The binder covers a mostly helical surface of the target, a tail assembly chaperone, where nonpolar side chains lie beside a run of acidic ones and loops form the edges. All structures and outcomes here are computed rather than measured, so any predicted effect on binding may be mistaken.

Target sequence: MTNKMPWLREEKSDFVTLYGVKIHYKKLSYGEQRKIADKATITDKLGRPVKQDVTLAMTLQVVNSITEWELTDREGKVLPISVDTFDNVLDADFVGEIIEVIHPNIDAGVAEGEKKE

Starting minibinder sequence: QRRRRRYLELLRRLRRRMQQQGGGKGRLERFAYNFIRFYLRLQLNNPAQEDEDDEEEEEELEQRLEQVVEAAVKAKNRREVMQIMRAVL

Folding the sequences together gives this model.
Amino acid sequence: MTNKMPWLREEKSDFVTLYGVKIHYKKLSYGEQRKIADKATITDKLGRPVKQDVTLAMTLQVVNSITEWELTDREGKVLPISVDTFDNVLDADFVGEIIEVIHPNIDAGVAEGEKKE
Amino acid sequence: QRRRRRYLELLRRLRRRMQQQGGGKGRLERFAYNFIRFYLRLQLNNPAQEDEDDEEEEEELEQRLEQVVEAAVKAKNRREVMQIMRAVL
């Protein structure tokens, strides 16, 4: 595969199927990833960063990468793709499954050599 | 750039330790490793990049990640792995 313009972000989507349900996703842009870091940063009363909520950051990365899905409530209405759905509607073990199958395909990792392991 | 190399070496060591201690099916080990890798990437992108030479901070990070590995090899499911990540990190 030849990329003639390596400085441009490629918009490419894919999907996974879990229990017969399709979940479509994409890689996140730099700006989307930066906003995730901001949202996951815990600050003190002076606004200074104290720590990062790693599970929230991971959830946000996965949620923001999902472009559409077939998951529904009991009435057949498609669930909103949101942190609230992950936190309050989906089964906790299923949340782990979504993260497990999607995150490796969207994560930049620490370095390129690491990814090929 | 030095932090990145240190984190790569740390990742290799922790992955090897998980494989040795866990002896499991690989999915939970891979899931935990993915969380650790993601956490280290978050640290590399932290505005405190000028802290590369902070030996105390580096030692604390390694100690926390070793705690994560010890707990994660005993985890029964992905939910427990996520709970460990939240509690220790």
């Amino acid at each position: 595969m030849t990329n003639k313009m390596p400085w441009l972000r490629e918009e490419k989507s894919d999907f996974v199927t879990l229990y017969g349900v399709k979940i479509h996703y994409k890689k996140l842009s730099y700006g989307e990833q930066r906003k995730i870091a901001d949202k996951a940063t815990i600050t003190d009363k002076l606004g200074r960063p104290v720590k990062q909520d790693v599970t929230l950051a991971m959830t946000l990365q996965v949620v923001n990468s999902i472009t559409e899905w077939e998951l529904t409530d009991r009435e057949g209405k498609v669930l909103p793709i949101s942190v609230d759905t992950f936190d309050n509607v989906l089964d906790a073990d299923f949340v782990g499954e979504i993260i497990e199958v999607i995150h490796p395909n969207i994560d930049a990792g620490v370095a390129e050599g690491e990814k090929k392991e | 750039q030095r932090r990145r190399r240190r984190y790569l070496e740390l990742l290799r060591r922790l992955r090897r330790r998980m494989q040795q201690q866990g002896g499991g099916k690989g999915r939970l080990e891979r899931f935990a490793y993915n969380f650790i890798r993601f956490y280290l990437r978050l640290q590399l992108n932290n505005p405190a990049q000028e802290d590369e030479d902070d030996e105390e901070e580096e030692e604390e990070l390694e100690q926390r990640l070793e705690q994560v590995v010890e707990a994660a090899v005993k985890a029964k499911n992905r939910r427990e792995v996520m709970q460990i990540m939240r509690a220790v990190l």

At the start, the binder's second helix lays F31, F35, F38 and Y39 across a patch that includes the target's V54, M58 and I99. Its fourth helix meets the target from A92 to E100, and binder arginines pair with the target's D53, E100, D107 and E114. Every replacement is in the binder, and each mutant is built on and compared with the working design, the best one up to that point.

R27K is a predicted loss for binding. R27, in the second helix, forms a salt bridge with the target's E100, which the lysine only grazes. Lysine keeps the charge but is shorter and has fewer hydrogen-bond donors, which may explain the lost pairing. The starting sequence remains the working design.

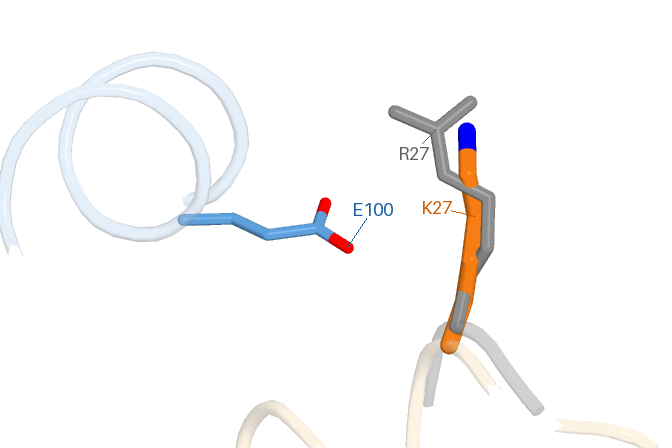
R27K beside the target's E100, with the old side chain gray, the new one orange and target residues blue. Throughout, dashed lines are the polar contacts of just the one model drawn; the description keeps to bonds found in a majority of the models.

Flag on R27K+F38L: possible affinity gain. K27 now rests against the target's E100, still without a salt bridge. In the middle of the second helix, L38 keeps the phenylalanine's contacts with the target's V54, A57, M58 and Q61 and gives up H103. Since R27K alone is unfavorable, the credit goes to F38L, perhaps because a smaller nonpolar side chain sits more comfortably here. Both replacements enter the working design.

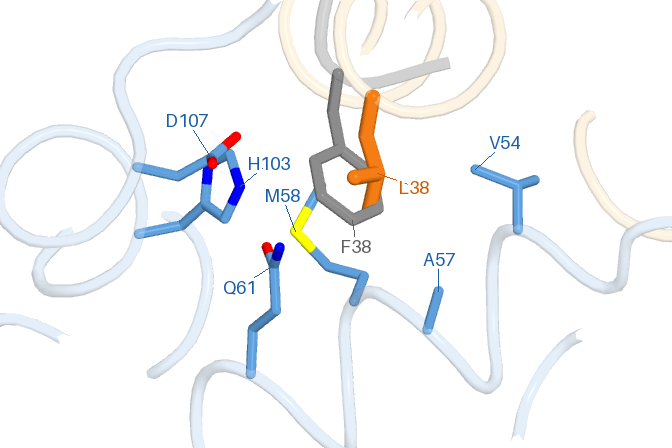
F38L among the target's V54, A57, M58, Q61, H103 and D107.

With L38F+Y39H in place, predicted binding is far weaker than for the working design. F38 regains the target's H103, while H39 keeps little of the tyrosine's contact with the target's V54. New backbone hydrogen bonds, from binder L42 and R79 to the target's Q52 and D93, do not compensate. The first replacement undoes the earlier gain, and the smaller, more polar histidine may add to the cost. Neither is kept.

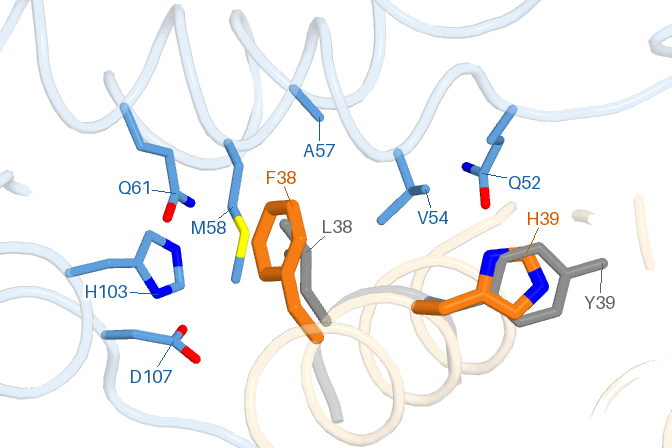
L38F+Y39H with the target's Q52, V54, A57, M58, Q61, H103 and D107.

So here's the deal with the F31Y+F35M mutant: it is expected to bind much worse. In the working design, F31 lies against the target's G96, I99 and E100, and F35 against V54, T55 and M58. The mutant cannot be placed reliably on the target, so its contacts are unknown. An added hydroxyl or a flexible chain in place of a ring could each disturb this patch, and the pair is dropped with the blame unassigned.

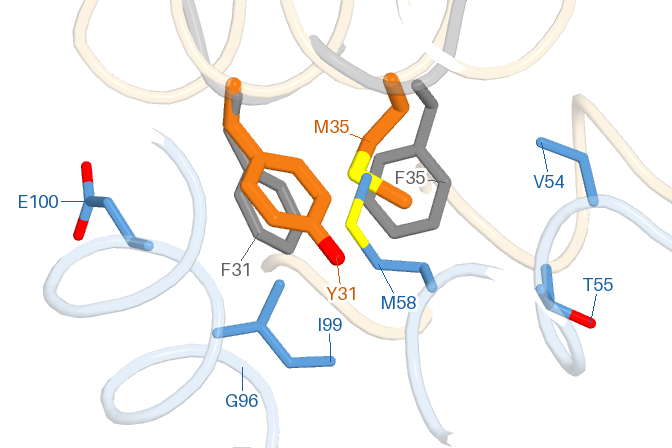
F31Y+F35M laid onto the earlier design's pose, with the target's V54, T55, M58, G96, I99 and E100.

A48F+N77L is a large predicted loss for binding. Both are loop positions, with A48 touching the target's P49 and N77 just brushing its D93. Again the binder finds no dependable placement. Each replacement adds nonpolar bulk, but the light original contacts do not explain so large an effect, and neither is carried forward.

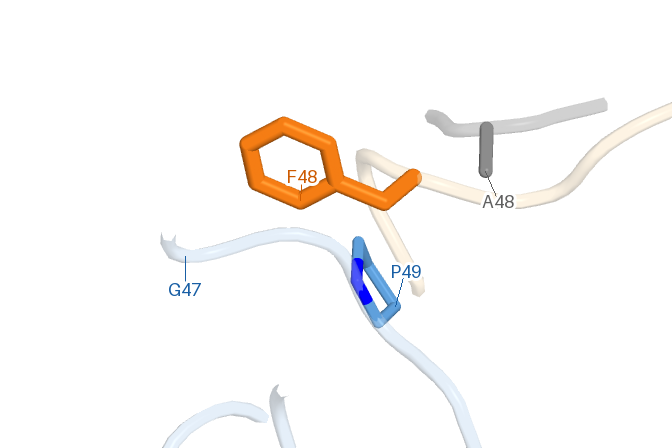
A48F laid onto the earlier design's pose, near the target's G47 and P49.

Flag on R15E+L89Y: possible affinity loss. R15, in the first helix, has a salt bridge with the target's E117, whereas the glutamate holds no lasting contact. At the binder's C-terminus, Y89 lies against the target's V54 and makes a backbone hydrogen bond to K51, both of which the leucine only skims. Charge reversal near an acidic tail could outweigh this, but the two effects cannot be separated. Both are discarded.

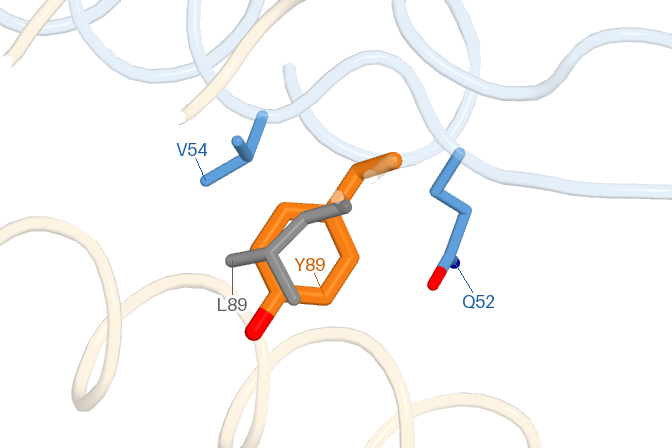
L89Y next to the target's Q52 and V54.

With R4V+Q43T in place, modelled binding is about the same as for the working design. R4, in the first helix, only skims the target's V110, E112 and G113, and the valine loses even that. Position 43 stays in faint contact with the target's Q52. Binder Y39 picks up Q52, while R15 loses its bridge to the target's E117, suggesting that this bridge is dispensable. The working design is unchanged.

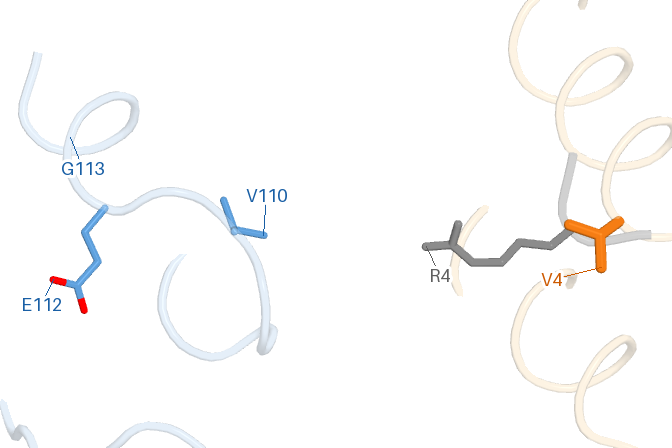
R4V near the target's V110, E112 and G113.

The R12L+R41H mutant is expected to bind the target much worse. L12, in the first helix, gives up a salt bridge with the target's E117, and binder R15 loses its own. R41, in the second helix, bridges to the target's D107, hydrogen-bonds to Q33 and touches G109. The shorter, largely neutral histidine hydrogen-bonds to Q33 and D107 without the charge pairing. Nearby, binder L38 shifts from the target's V54 toward H103, and L42 from Q52 toward A57. Lost charge and altered packing may both matter, and neither replacement is kept.

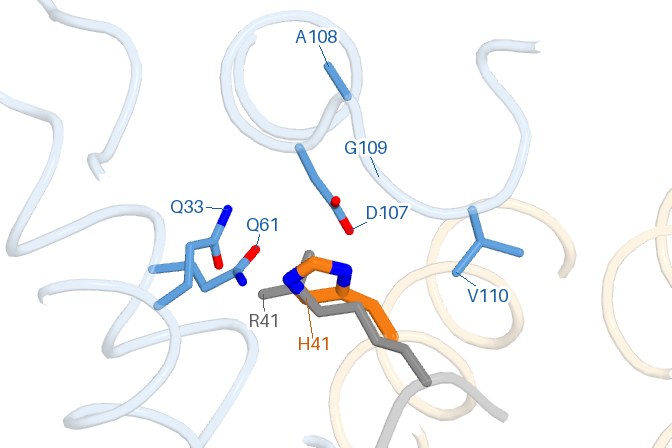
R41H with the target's Q33, Q61, D107, A108, G109 and V110.

R78F is a predicted gain for binding. In the fourth helix, R78 stretches across the target's G96, E97 and E100 and forms a salt bridge with E100. The phenylalanine covers the same residues, and binder R30 takes over the bridge. Binder N77 and the backbone of R79 also engage the target's D93, though the bridge from R15 to the target's E117 disappears. Glycine leaves a flat spot on a helix, which plausibly suits an aromatic ring. R78F joins R27K+F38L in the working design.

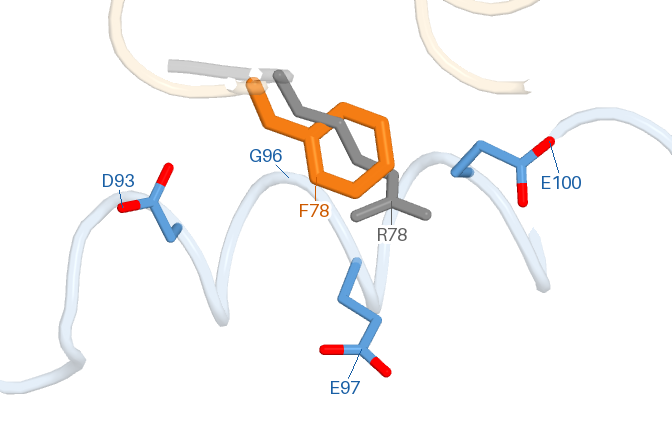
R78F against the target's D93, G96, E97 and E100.

Flag on F35Y: possible affinity loss. The tyrosine keeps the phenylalanine's contacts with the target's V54, T55 and M58 and adds hydrogen bonds to T55, including its backbone. Binder F31 meanwhile trades the target's G96 for M58. Burying the hydroxyl may cost more than the new bonds repay, or it may nudge the neighboring ring. F35 stays.

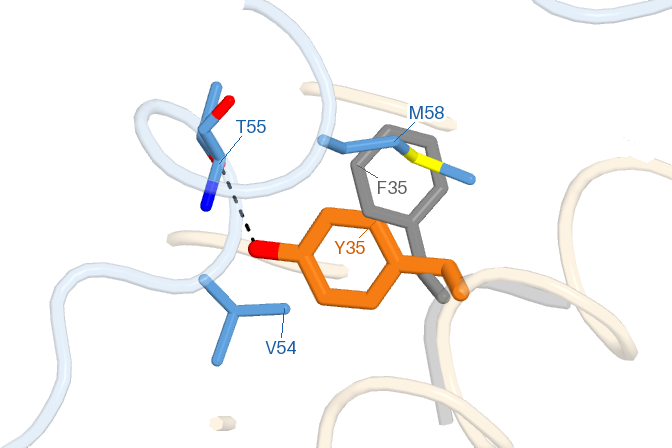
F35Y with the target's V54, T55 and M58.

With L38E in place, predicted binding is far weaker than for the working design. The glutamate still reaches the target's V54 and M58 and hydrogen-bonds to Q61, but loses A57. Binder N34 gains a hydrogen bond to the target's H103, while F31, L42 and M82 lose the target's G96, A37 and V95, respectively. The likely cause is a charge pushed into a largely nonpolar site, and the leucine is retained.

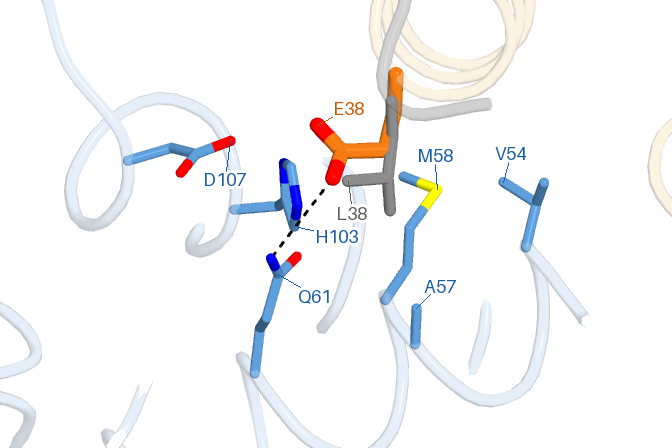
L38E among the target's V54, A57, M58, Q61, H103 and D107.

So here's the deal with the F35Y+Q49F mutant: it is modelled to bind worse. Y35 again hydrogen-bonds to the target's T55, and binder F31 shifts as before. The loop residue Q49 has no persistent contact, whereas F49 lies along the target from P49 to Q52. Binder L8 and L11 also reach the target's V110, while M82 leaves V95. The added contacts evidently do not make up for the tyrosine, and the pair is set aside.

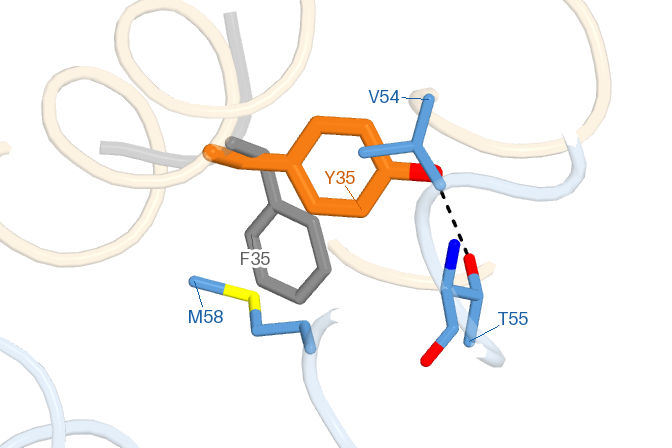
F35Y beside the target's V54, T55 and M58.

Q49F alone is predicted to be binding-neutral. The ring touches the target's P49 and Q52, where the glutamine makes no lasting contact. This edge may be too exposed or mobile to reward extra nonpolar surface. The result points to F35Y as the cause of the previous loss, and Q49F is not adopted.

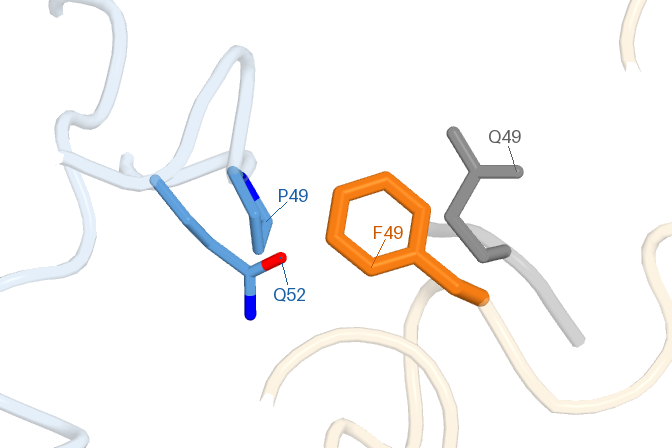
Q49F near the target's P49 and Q52.

Flag on F31R+N77K: possible large affinity loss. The mutant removes the ring that covers the target's G96, I99 and E100, along with the asparagine that rests on its D93. No trustworthy bound arrangement emerges, even though the new positive charges would be near acidic residues. Losing nonpolar cover over I99 is a plausible cause, but N77K could contribute. Neither is kept.

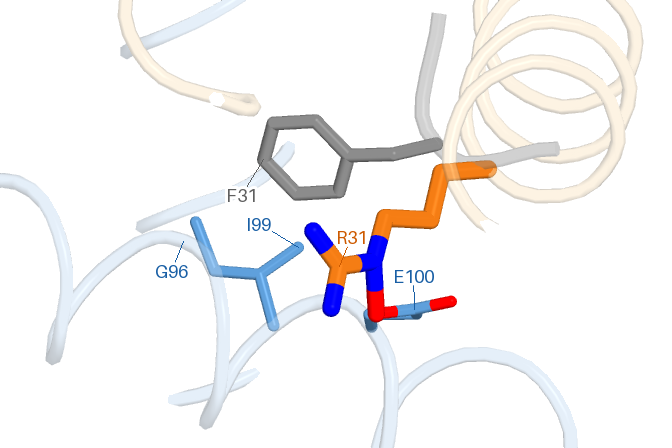
F31R with the target's G96, I99 and E100.

With F31L+F35Y in place, computed binding is about the same as for the working design. L31 keeps the target's I99 and E100 but not G96. Y35 touches the target's T55 and M58, without V54 or its earlier hydrogen bonds. Because F35Y alone is a loss, the leucine appears to offset it, perhaps by leaving room for the larger neighbor one helical turn away. The working design keeps both phenylalanines.

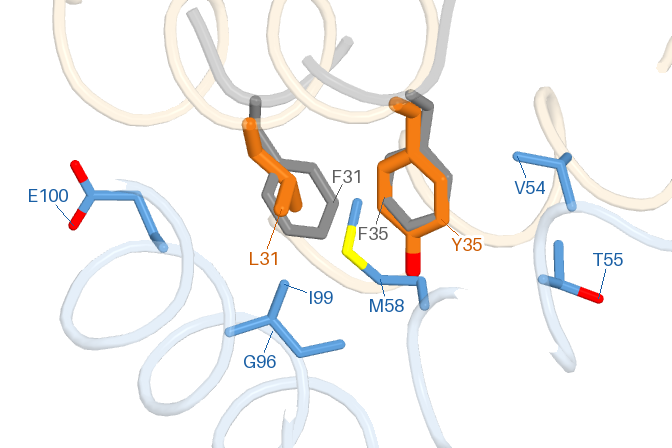
F31L+F35Y with the target's V54, T55, M58, G96, I99 and E100.

The F35Y+F78H mutant is expected to bind the target much worse. Y35 hydrogen-bonds to the target's T55, with the familiar shift of binder F31. H78 touches only the target's G96, giving up E97 and E100, while binder R79 loses its backbone bond to the target's D93 and M82 leaves V95. The drop exceeds that of F35Y alone, suggesting that a small polar ring covers this spot poorly. Both are dropped.

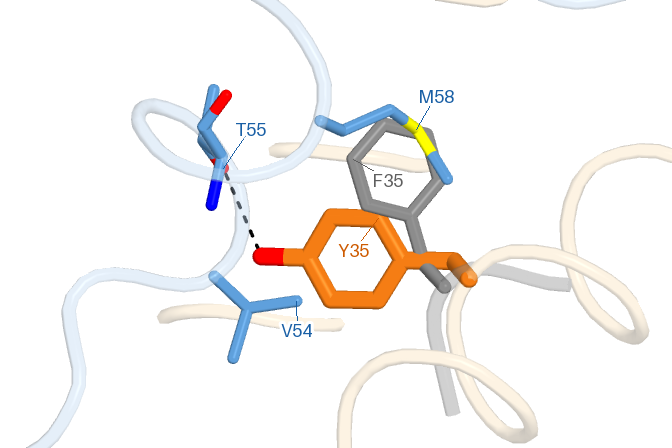
F35Y against the target's V54, T55 and M58.

R37H is a predicted loss for binding. R37, in the second helix, forms salt bridges with the target's D107 and E114. The histidine touches the target's A111 and hydrogen-bonds to E114, but probably lacks the reach and charge to hold both acids. The arginine stays.

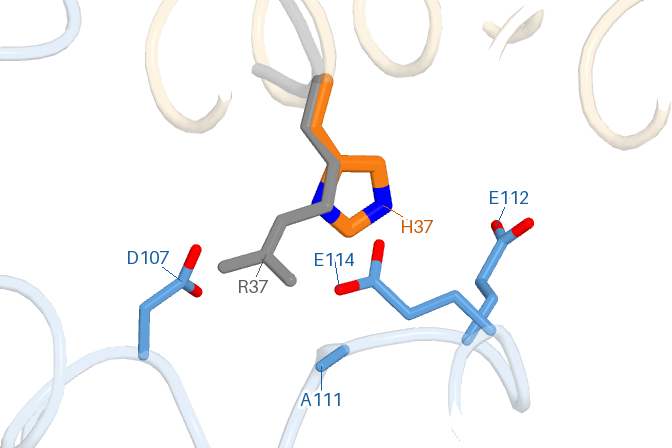
R37H near the target's D107, A111, E112 and E114.

Flag on F35L: possible affinity loss. The leucine meets the same target residues as the phenylalanine, V54, T55 and M58, yet binder F31 loses the target's G96 and M82 loses V95. The smaller side chain may fill the site less well and let its neighbors shift. It is not kept.

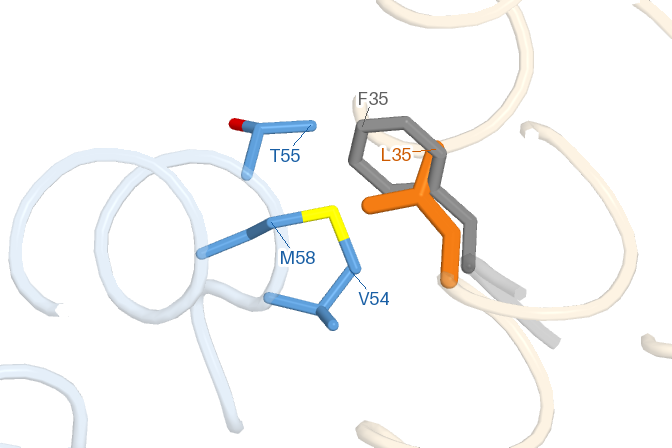
F35L with the target's V54, T55 and M58.

The best design overall carries R27K+F38L+R78F. Its predicted binding is far better than that of the start, and its interface is modelled with confidence.

Final sequence: QRRRRRYLELLRRLRRRMQQQGGGKGKLERFAYNFIRLYLRLQLNNPAQEDEDDEEEEEELEQRLEQVVEAAVKAKNFREVMQIMRAVL

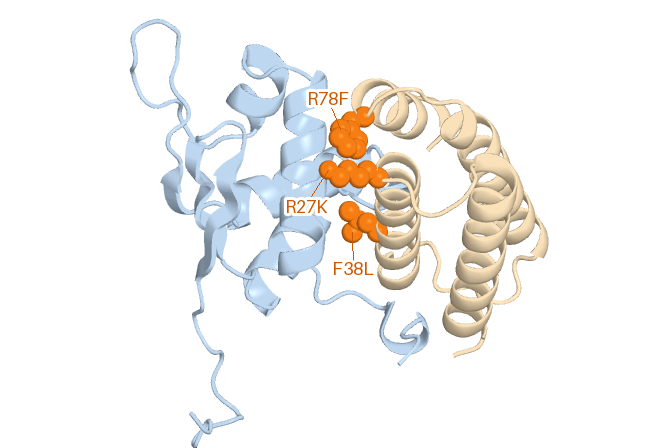
The whole final complex, with the target pale blue, the binder pale orange and the side chains that differ from the start as orange spheres.

For this target, the predictions favor a well-fitted nonpolar core from the binder's second and fourth helices. Position 38, facing the target's V54, A57, M58 and Q61, does best with leucine, ahead of phenylalanine and far ahead of glutamate. Position 35 prefers phenylalanine over the target's V54, T55 and M58. Position 31 appears to need a nonpolar side chain over the target's I99, with leucine tolerated at least alongside Y35. Position 78 favors phenylalanine across the target's G96, E97 and E100.

Around that core, the favored design pairs long, positive side chains with the target's acids: R30 with E100, R37 with D107 and E114, R41 with D107, and R79 with D91 and D93. Of these, only R37 is tested on its own. The predictions argue against charge in the core and against histidine at 37, and probably at 39, 41 and 78 too, although those histidines appear only in paired replacements. Extra contacts are no guarantee of better predicted binding, as the hydrogen bonds of Y35 and the loop contacts of F49 both show.